Designing a minibinder against a Saccharibacteria methyltransferase

The target was a methyltransferase from a Candidatus Saccharibacteria bacterium.

Target sequence: MVDFLVTGIRLNCETKPDLFSPKGLDSGTRILLESVPKVMPDYQSAIDWGCGWGAIGIILAKCNPHAEAIALDSDIAAVSTAQANKELNGVTNLTVIASHGFDQVEADKKFDLITSNPPTHRGREVVETMISQSLTRLNNDGVLLIVIEARLKPWVARQMKEAFGNYRIVKRSPKHVVLKAVKMVQ

Starting binder sequence: MESKELKKLKKIAEEEFKKIKKKNKSKDKVFQDFADFFTKKSRKTKIGSPDNSDYIEFLNFSSKLLKKL

Predicted complex (target, then binder):
Amino acid sequence: MVDFLVTGIRLNCETKPDLFSPKGLDSGTRILLESVPKVMPDYQSAIDWGCGWGAIGIILAKCNPHAEAIALDSDIAAVSTAQANKELNGVTNLTVIASHGFDQVEADKKFDLITSNPPTHRGREVVETMISQSLTRLNNDGVLLIVIEARLKPWVARQMKEAFGNYRIVKRSPKHVVLKAVKMVQ
Amino acid sequence: MESKELKKLKKIAEEEFKKIKKKNKSKDKVFQDFADFFTKKSRKTKIGSPDNSDYIEFLNFSSKLLKKL
Repeated sequence: MVDFLVTGIRLNCETKPDLFSPKGLDSGTRILLESVPKVMPDYQSAIDWGCGWGAIGIILAKCNPHAEAIALDSDIAAVSTAQANKELNGVTNLTVIASHGFDQVEADKKFDLITSNPPTHRGREVVETMISQSLTRLNNDGVLLIVIEARLKPWVARQMKEAFGNYRIVKRSPKHVVLKAVKMVQ
Repeated sequence: MESKELKKLKKIAEEEFKKIKKKNKSKDKVFQDFADFFTKKSRKTKIGSPDNSDYIEFLNFSSKLLKKL
């Protein structure tokens, strides 16, 4: 069990040794969550892509209780843990789905906000696919907000620029950078 | 063509899903019990890596079962 406070919200969560950041809230995840109000405080629909044990998805759901939040992960142990944490924290506007990317999300469903602390250790293809699929799954003026290790910024920013035509640094720390891209109206 | 191992896992997963549903009225409990089964089963086989295409296929198959809840 880990207990933490972020964005004025206190959570108590189960973690597992095999999951990302099993001993507490990752510092990258913290600055990602702190960046959400700065870029889109009033989202009505949101995705936590690669949710792990559920920290991002649960906070997104609690911050906007009237919004629909969806947490996705291809690791079903992560999904099971995130589901348990949803229950433990009394969250009702979050759906946790075992999915490879958006495969298990209806093709015509679109979102205001897509967030991720993606698994960059698994190669660049995972991140490239997440960025490109996010473009098609965002509503107009919707935001992709991601946190990555600072050393990866040049490559990730290029992928966001190529896919979305834009990117911006929202927050920088010694270890991490938070980037946003906006789906522009045609 | 899917592997013999994957076809066998899909059949086992369908049977286990039916058993779990029969034992439980709660959709949340069915979900959690089936996810525990999936985790244990995938870790015992060579498809236990998220980077493996058979893992992805087994995950998508299993996720479709869970959607029937």

Every structure here was computed, and every verdict on binding was drawn from those models rather than measured.

For the first candidate, D28L, the predicted strength of binding shrank. Binder D28, in helix 2, had sat near the like charge of target E87. Leucine removed that charge, yet the binder could no longer be placed reliably, suggesting that a greasy side chain was a poor answer to this polar spot. The starting design remained the running best.

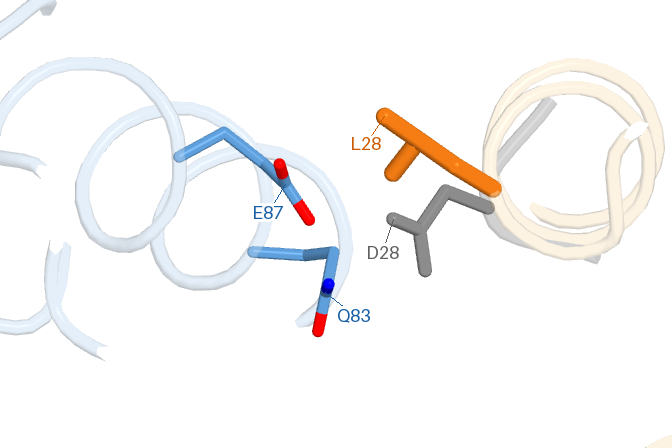
D28L laid onto the earlier pose near target Q83 and E87, with the old side chain gray, the new one orange and target residues blue. Here and below, any dashes link polar atoms that lie close in one sampled model; the text goes by what most predictions agree on, which may be fewer bonds.

With N60L, S63H and K64S in helix 3, the modelled complex seemed more loosely bound. Binder N60 had hydrogen-bonded to target D103, S63 had bonded to the backbone of target A98, and K64 had grazed target Q104. Lost hydrogen bonding or crowding by histidine might have mattered, but the pose was uncertain and no single mutation could be blamed.

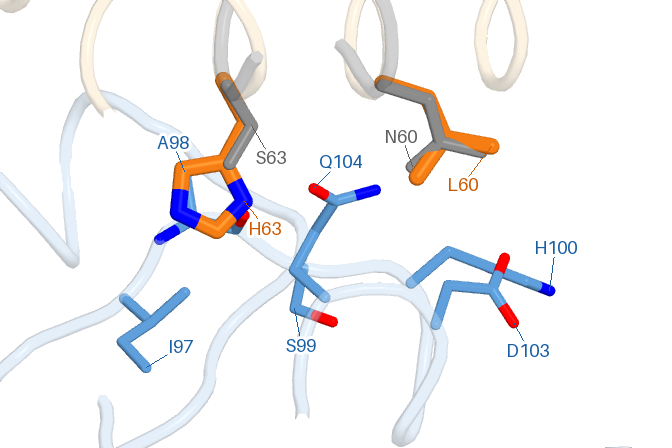
S63H and N60L laid onto the earlier pose near target A98, D103 and Q104.

Q32T modified helix 2, and the predicted affinity held steady. Glutamine had only brushed target S80 and A84, and threonine still brushed S80, so the position appeared to contribute little. The mutation was not kept.

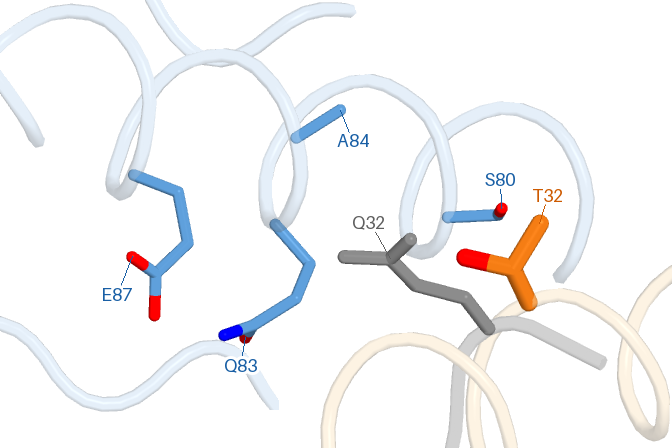
Q32T beside target S80, Q83, A84 and E87.

With F38I in place, the target was predicted to be engaged worse than by the running best. The phenylalanine, in helix 2, had rested against target I76. Isoleucine is also hydrophobic, but shorter and branched, and no dependable pose emerged. The ring's reach and shape probably mattered.

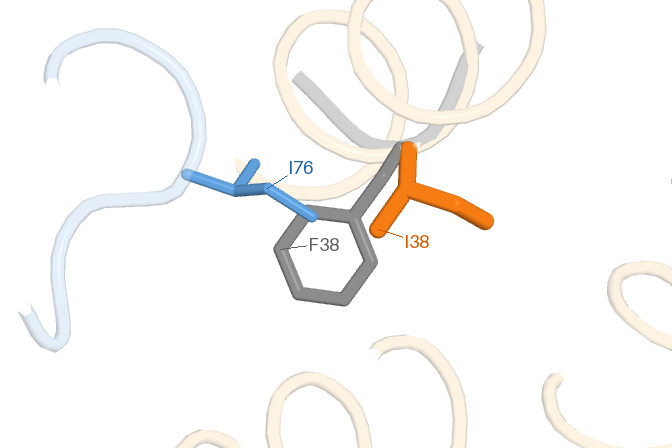
F38I laid onto the earlier pose near target I76.

F31N with P50F was expected to weaken the complex. Binder F31 had covered V79 and Q83 on a target helix, while loop residue P50 had touched target R122. Asparagine gave up a broad nonpolar surface and phenylalanine added bulk to the loop. Either could have contributed, and the unsettled pose did not separate them.

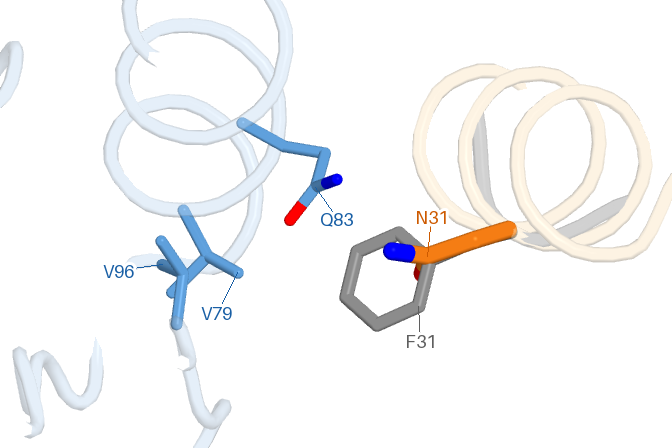
F31N laid onto the earlier pose near target V79, Q83 and V96.

For the K67Q candidate, the predicted strength of binding grew. Near the end of helix 3, lysine had leaned on target Q104 and hydrogen-bonded to its backbone. Glutamine, whose neutral amide can both donate and accept, bonded to Q104 too. Binder N60 gained a bond to the backbone of target H100 and binder L66 reached target I76, although binder L59 left target S99. The helix may have seated itself better, and this became the running best.

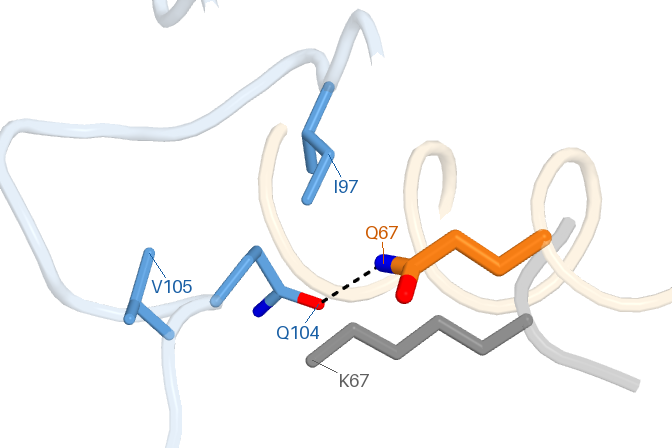
K67Q beside target I97, Q104 and V105.

With F38Y, I56V and Q67V, the modelled complex seemed more loosely bound. These put a hydroxyl on the ring that had met target I76, shortened the side chain against target H100, and removed the amide that had bonded to target Q104. Each was a plausible cost, but the binder's placement was too doubtful to say more.

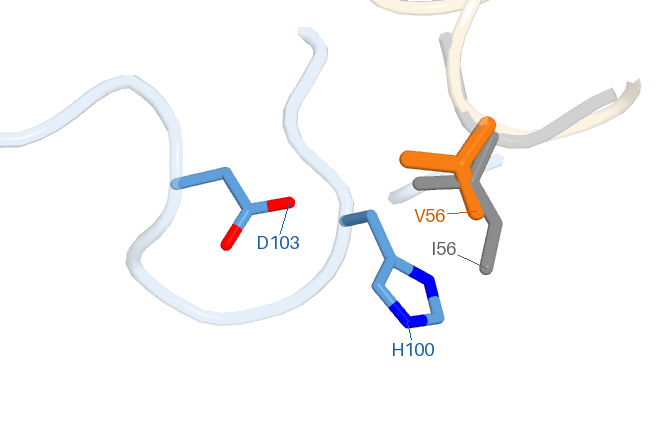
I56V beside target H100 and D103.

R43Q and L59D modified the binder next, and its predicted affinity fell sharply, leaving no trustworthy pose. Binder R43 had made no lasting contact, whereas L59, in helix 3, had lain against target S74. Burying a charge is costly, which made the aspartate the likelier culprit, though it was not tested alone.

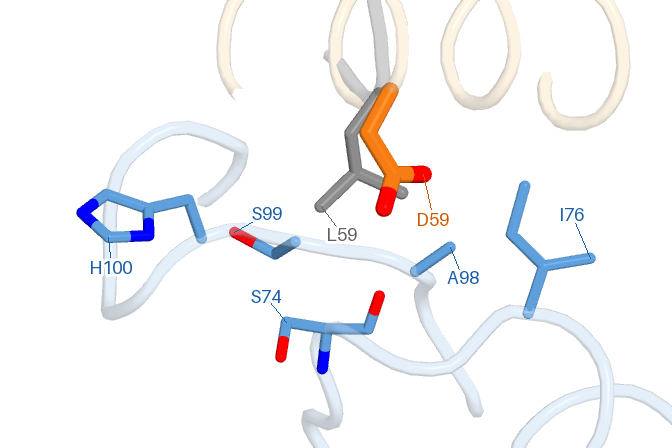
L59D laid onto the earlier pose near target S74, I76, A98 and H100.

With A35Y, L59W and N60L in place, the target was predicted to be engaged far worse than by the running best. Large rings replaced the alanine against target I76 and the leucine against target S74, while position 60 lost the amide that had bonded to target H100 and D103. Crowding and lost hydrogen bonds were both possible, but no clear pose was found.

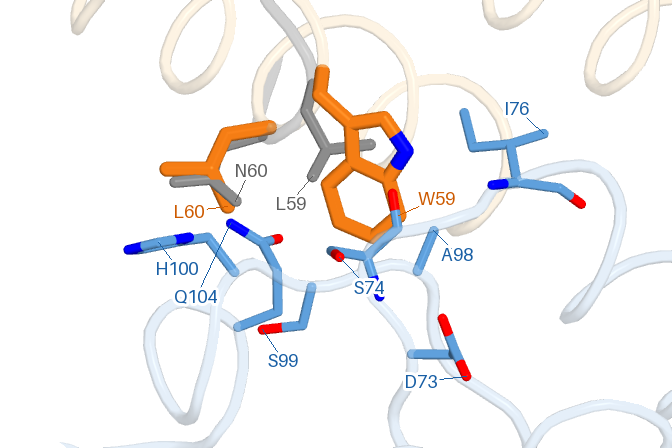
L59W and N60L laid onto the earlier pose near target S74, I76, H100 and Q104.

N52S with S63G was expected to strengthen the complex greatly. Loop position 52 made no persistent contact before or after. Binder S63 had bonded to the backbone of target A98 and touched Q104, whereas glycine only skimmed A98. Binder F31 gained contact with target Q83, and binder Q67 traded its bond to target Q104 for packing against I97. Removing a side chain may have let helix 3 settle against the target's strand, although neither mutation was isolated. Both joined the running best.

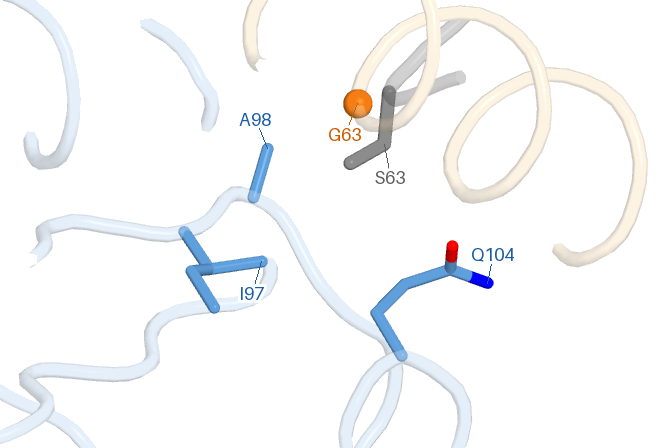
S63G beside target I97, A98 and Q104.

For the K25S candidate, the predicted strength of binding persisted. Neither lysine nor serine at this loop position kept in touch with the target, and the mutation was left behind.

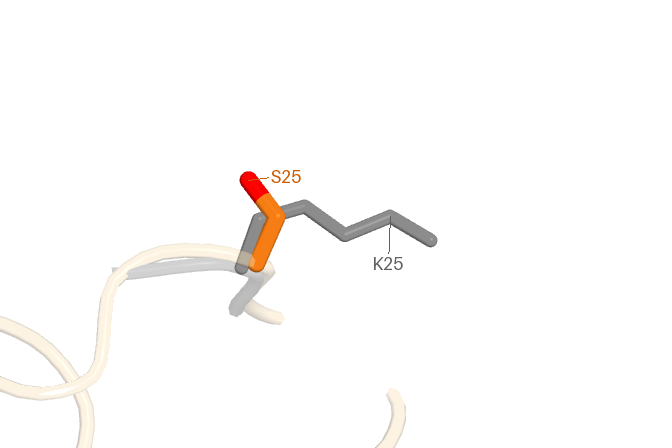
K25S, with no target residue close enough to be drawn.

With D51Y, the modelled complex seemed more loosely bound. The loop aspartate had held no regular contact, and tyrosine only grazed target R122. The contacts did not explain the decline, though losing a negative charge near an arginine might have played a part.

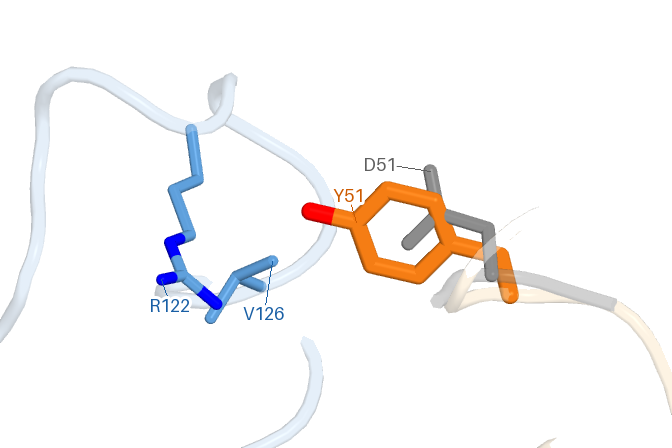
D51Y beside target R122 and V126.

F31S, F38W and L59Q modified the binder together, and its predicted affinity fell steeply. Serine replaced the ring over target V79, S80 and Q83, tryptophan enlarged the ring at target I76, and polar glutamine replaced the leucine against target S74 and H100. With so much nonpolar packing altered and no credible pose, the loss could not be apportioned.

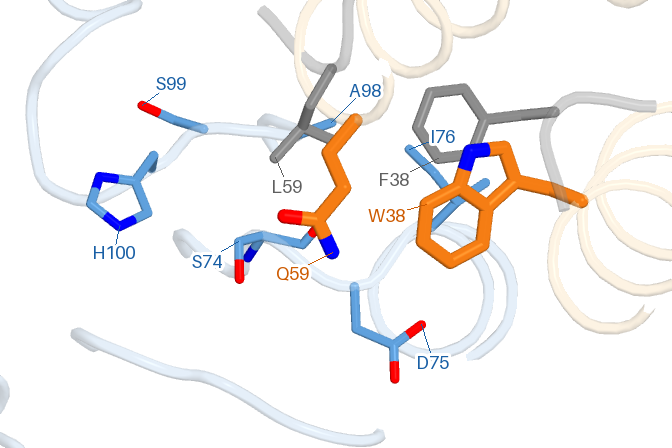
L59Q and F38W beside target S74, I76, A98 and H100.

With L59T in place, the target was predicted to be engaged far worse than by the running best. This time position 59 changed alone, and the model could not settle on a pose. Threonine is smaller and more polar than leucine, so the site by target S74 and H100 apparently needed a fuller hydrocarbon side chain.

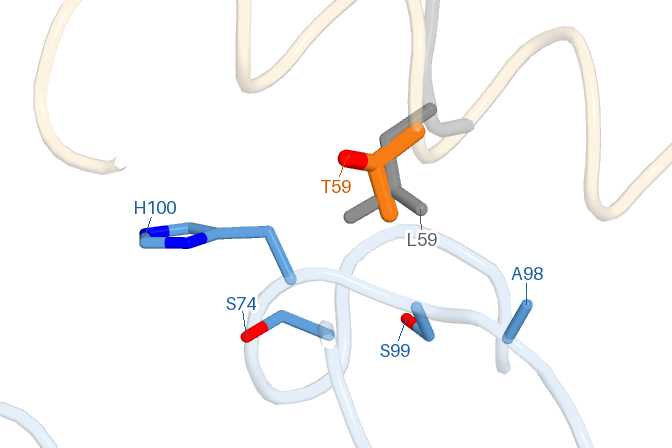
L59T beside target S74, A98, S99 and H100.

D28S was expected to strengthen the complex greatly. Aspartate had pressed against target A84 and E87 despite sharing the glutamate's charge. Serine nestled against target Q83 and A84 and hydrogen-bonded to E87, both directly and through a backbone contact, while binder F34 reached target I76. Leucine had also removed the charge, in an earlier background, so the gain probably came from pairing that relief with small size and a hydroxyl. S28 entered the running best.

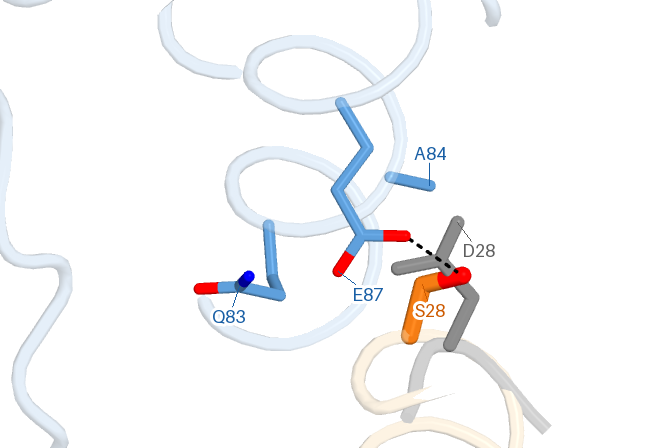
D28S beside target Q83, A84 and E87.

For the candidate carrying S26K, P50Q and L59I, the predicted strength of binding grew. Position 26 only brushed target E87 either way. Binder P50 had by then lost regular contact, but glutamine hydrogen-bonded to target S74 and R122 and lay against D75. Isoleucine kept leucine's size and nonpolar character, holding target S74 while exchanging H100 for I76 and A98. Binder Y55 bonded to the backbone of target S74 and binder S28 gained packing with target E87, though binder F34 left target I76. The credit could not be divided, and all three were carried forward.

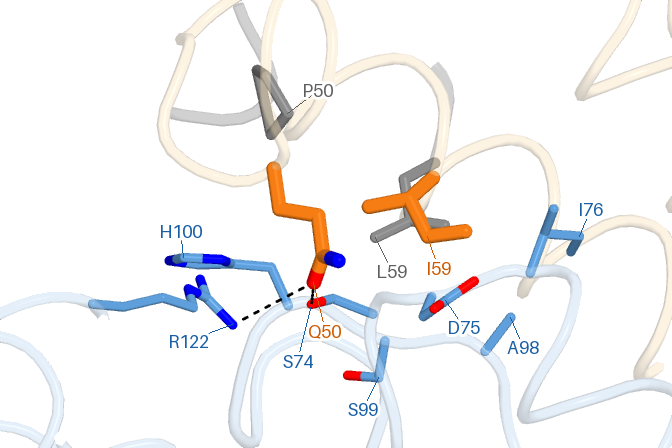
L59I and P50Q beside target S74, D75, I76, A98 and R122.

With F31L, the modelled complex seemed much more loosely bound. Leucine kept the ring's contacts with target S80 and Q83 but no longer reached V79. Binder S28 also lost packing with target E87, and binder Q50 let go of target S74 and D75. The full ring apparently helped position the wider interface.

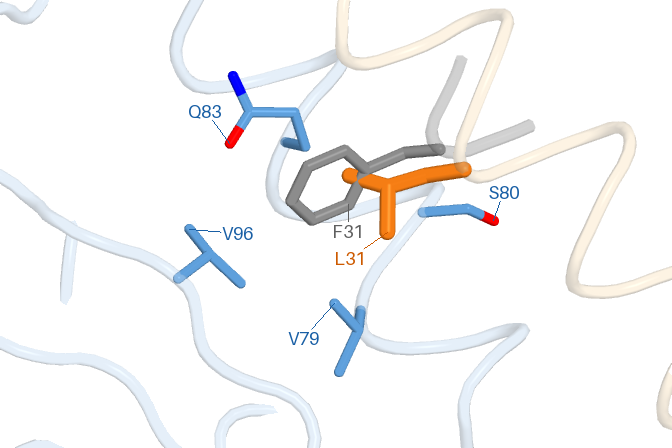
F31L beside target V79, S80, Q83 and V96.

D51Y modified the binder again, now alongside Q50, and the predicted affinity fell. Here the aspartate had formed a salt bridge with target R122. Tyrosine touched and hydrogen-bonded to that arginine, but binder Q50 lost its hold on target R122 and D75. The ring probably made a poor substitute for the charge and disturbed its neighbour.

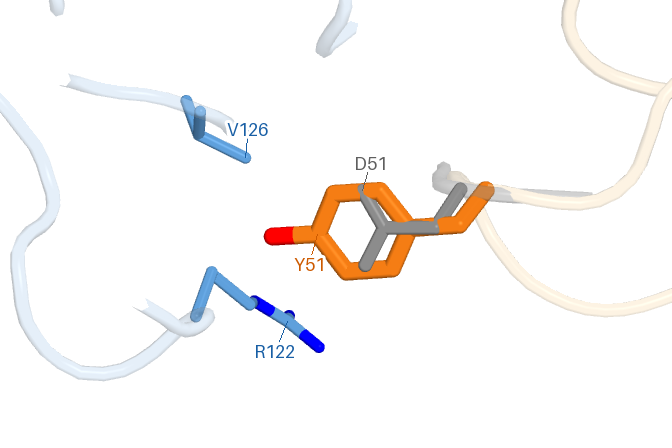
D51Y beside target R122 and V126.

The best design overall carried S26K, D28S, P50Q, N52S, L59I, S63G and K67Q. It was predicted to bind far better than the starting design, with a confidently modelled interface.

Final binder sequence: MESKELKKLKKIAEEEFKKIKKKNKKKSKVFQDFADFFTKKSRKTKIGSQDSSDYIEFINFSGKLLQKL

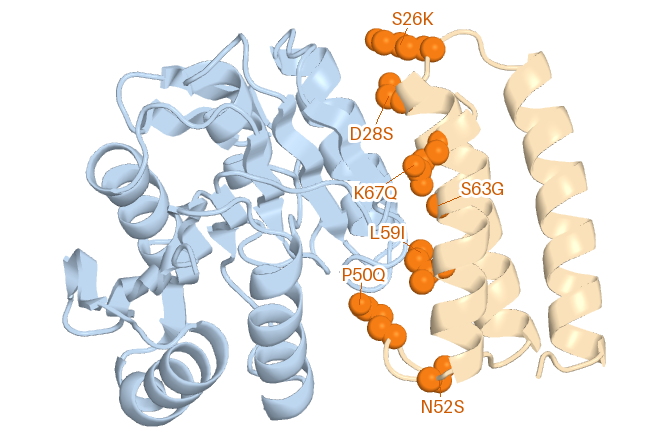
The whole final complex, with the target pale blue, the binder pale orange and side chains that differ from the start as orange spheres.

The predictions favored a nonpolar centre: phenylalanine at binder 31 over target V79, S80 and Q83, phenylalanine at 38 and alanine at 35 against target I76, and leucine or isoleucine at 59 by target S74. Around it they favored serine at binder 28 facing target E87, aspartate at 51 for target R122, and glutamine at 67 near target I97 and Q104. The best model also used glutamine at binder 50 for target S74 and R122, asparagine at 60 for target H100 and D103, and glycine at 63 beside target A98, although these were only ever changed in combination.

The predictions argued against an acid or a leucine at binder 28, smaller replacements for the rings at 31 and 38, a polar side chain at 59, and tyrosine at 51. Added bulk at binder 35, 38, 59 or 63 appeared only in combined changes, all of which were predicted to weaken binding.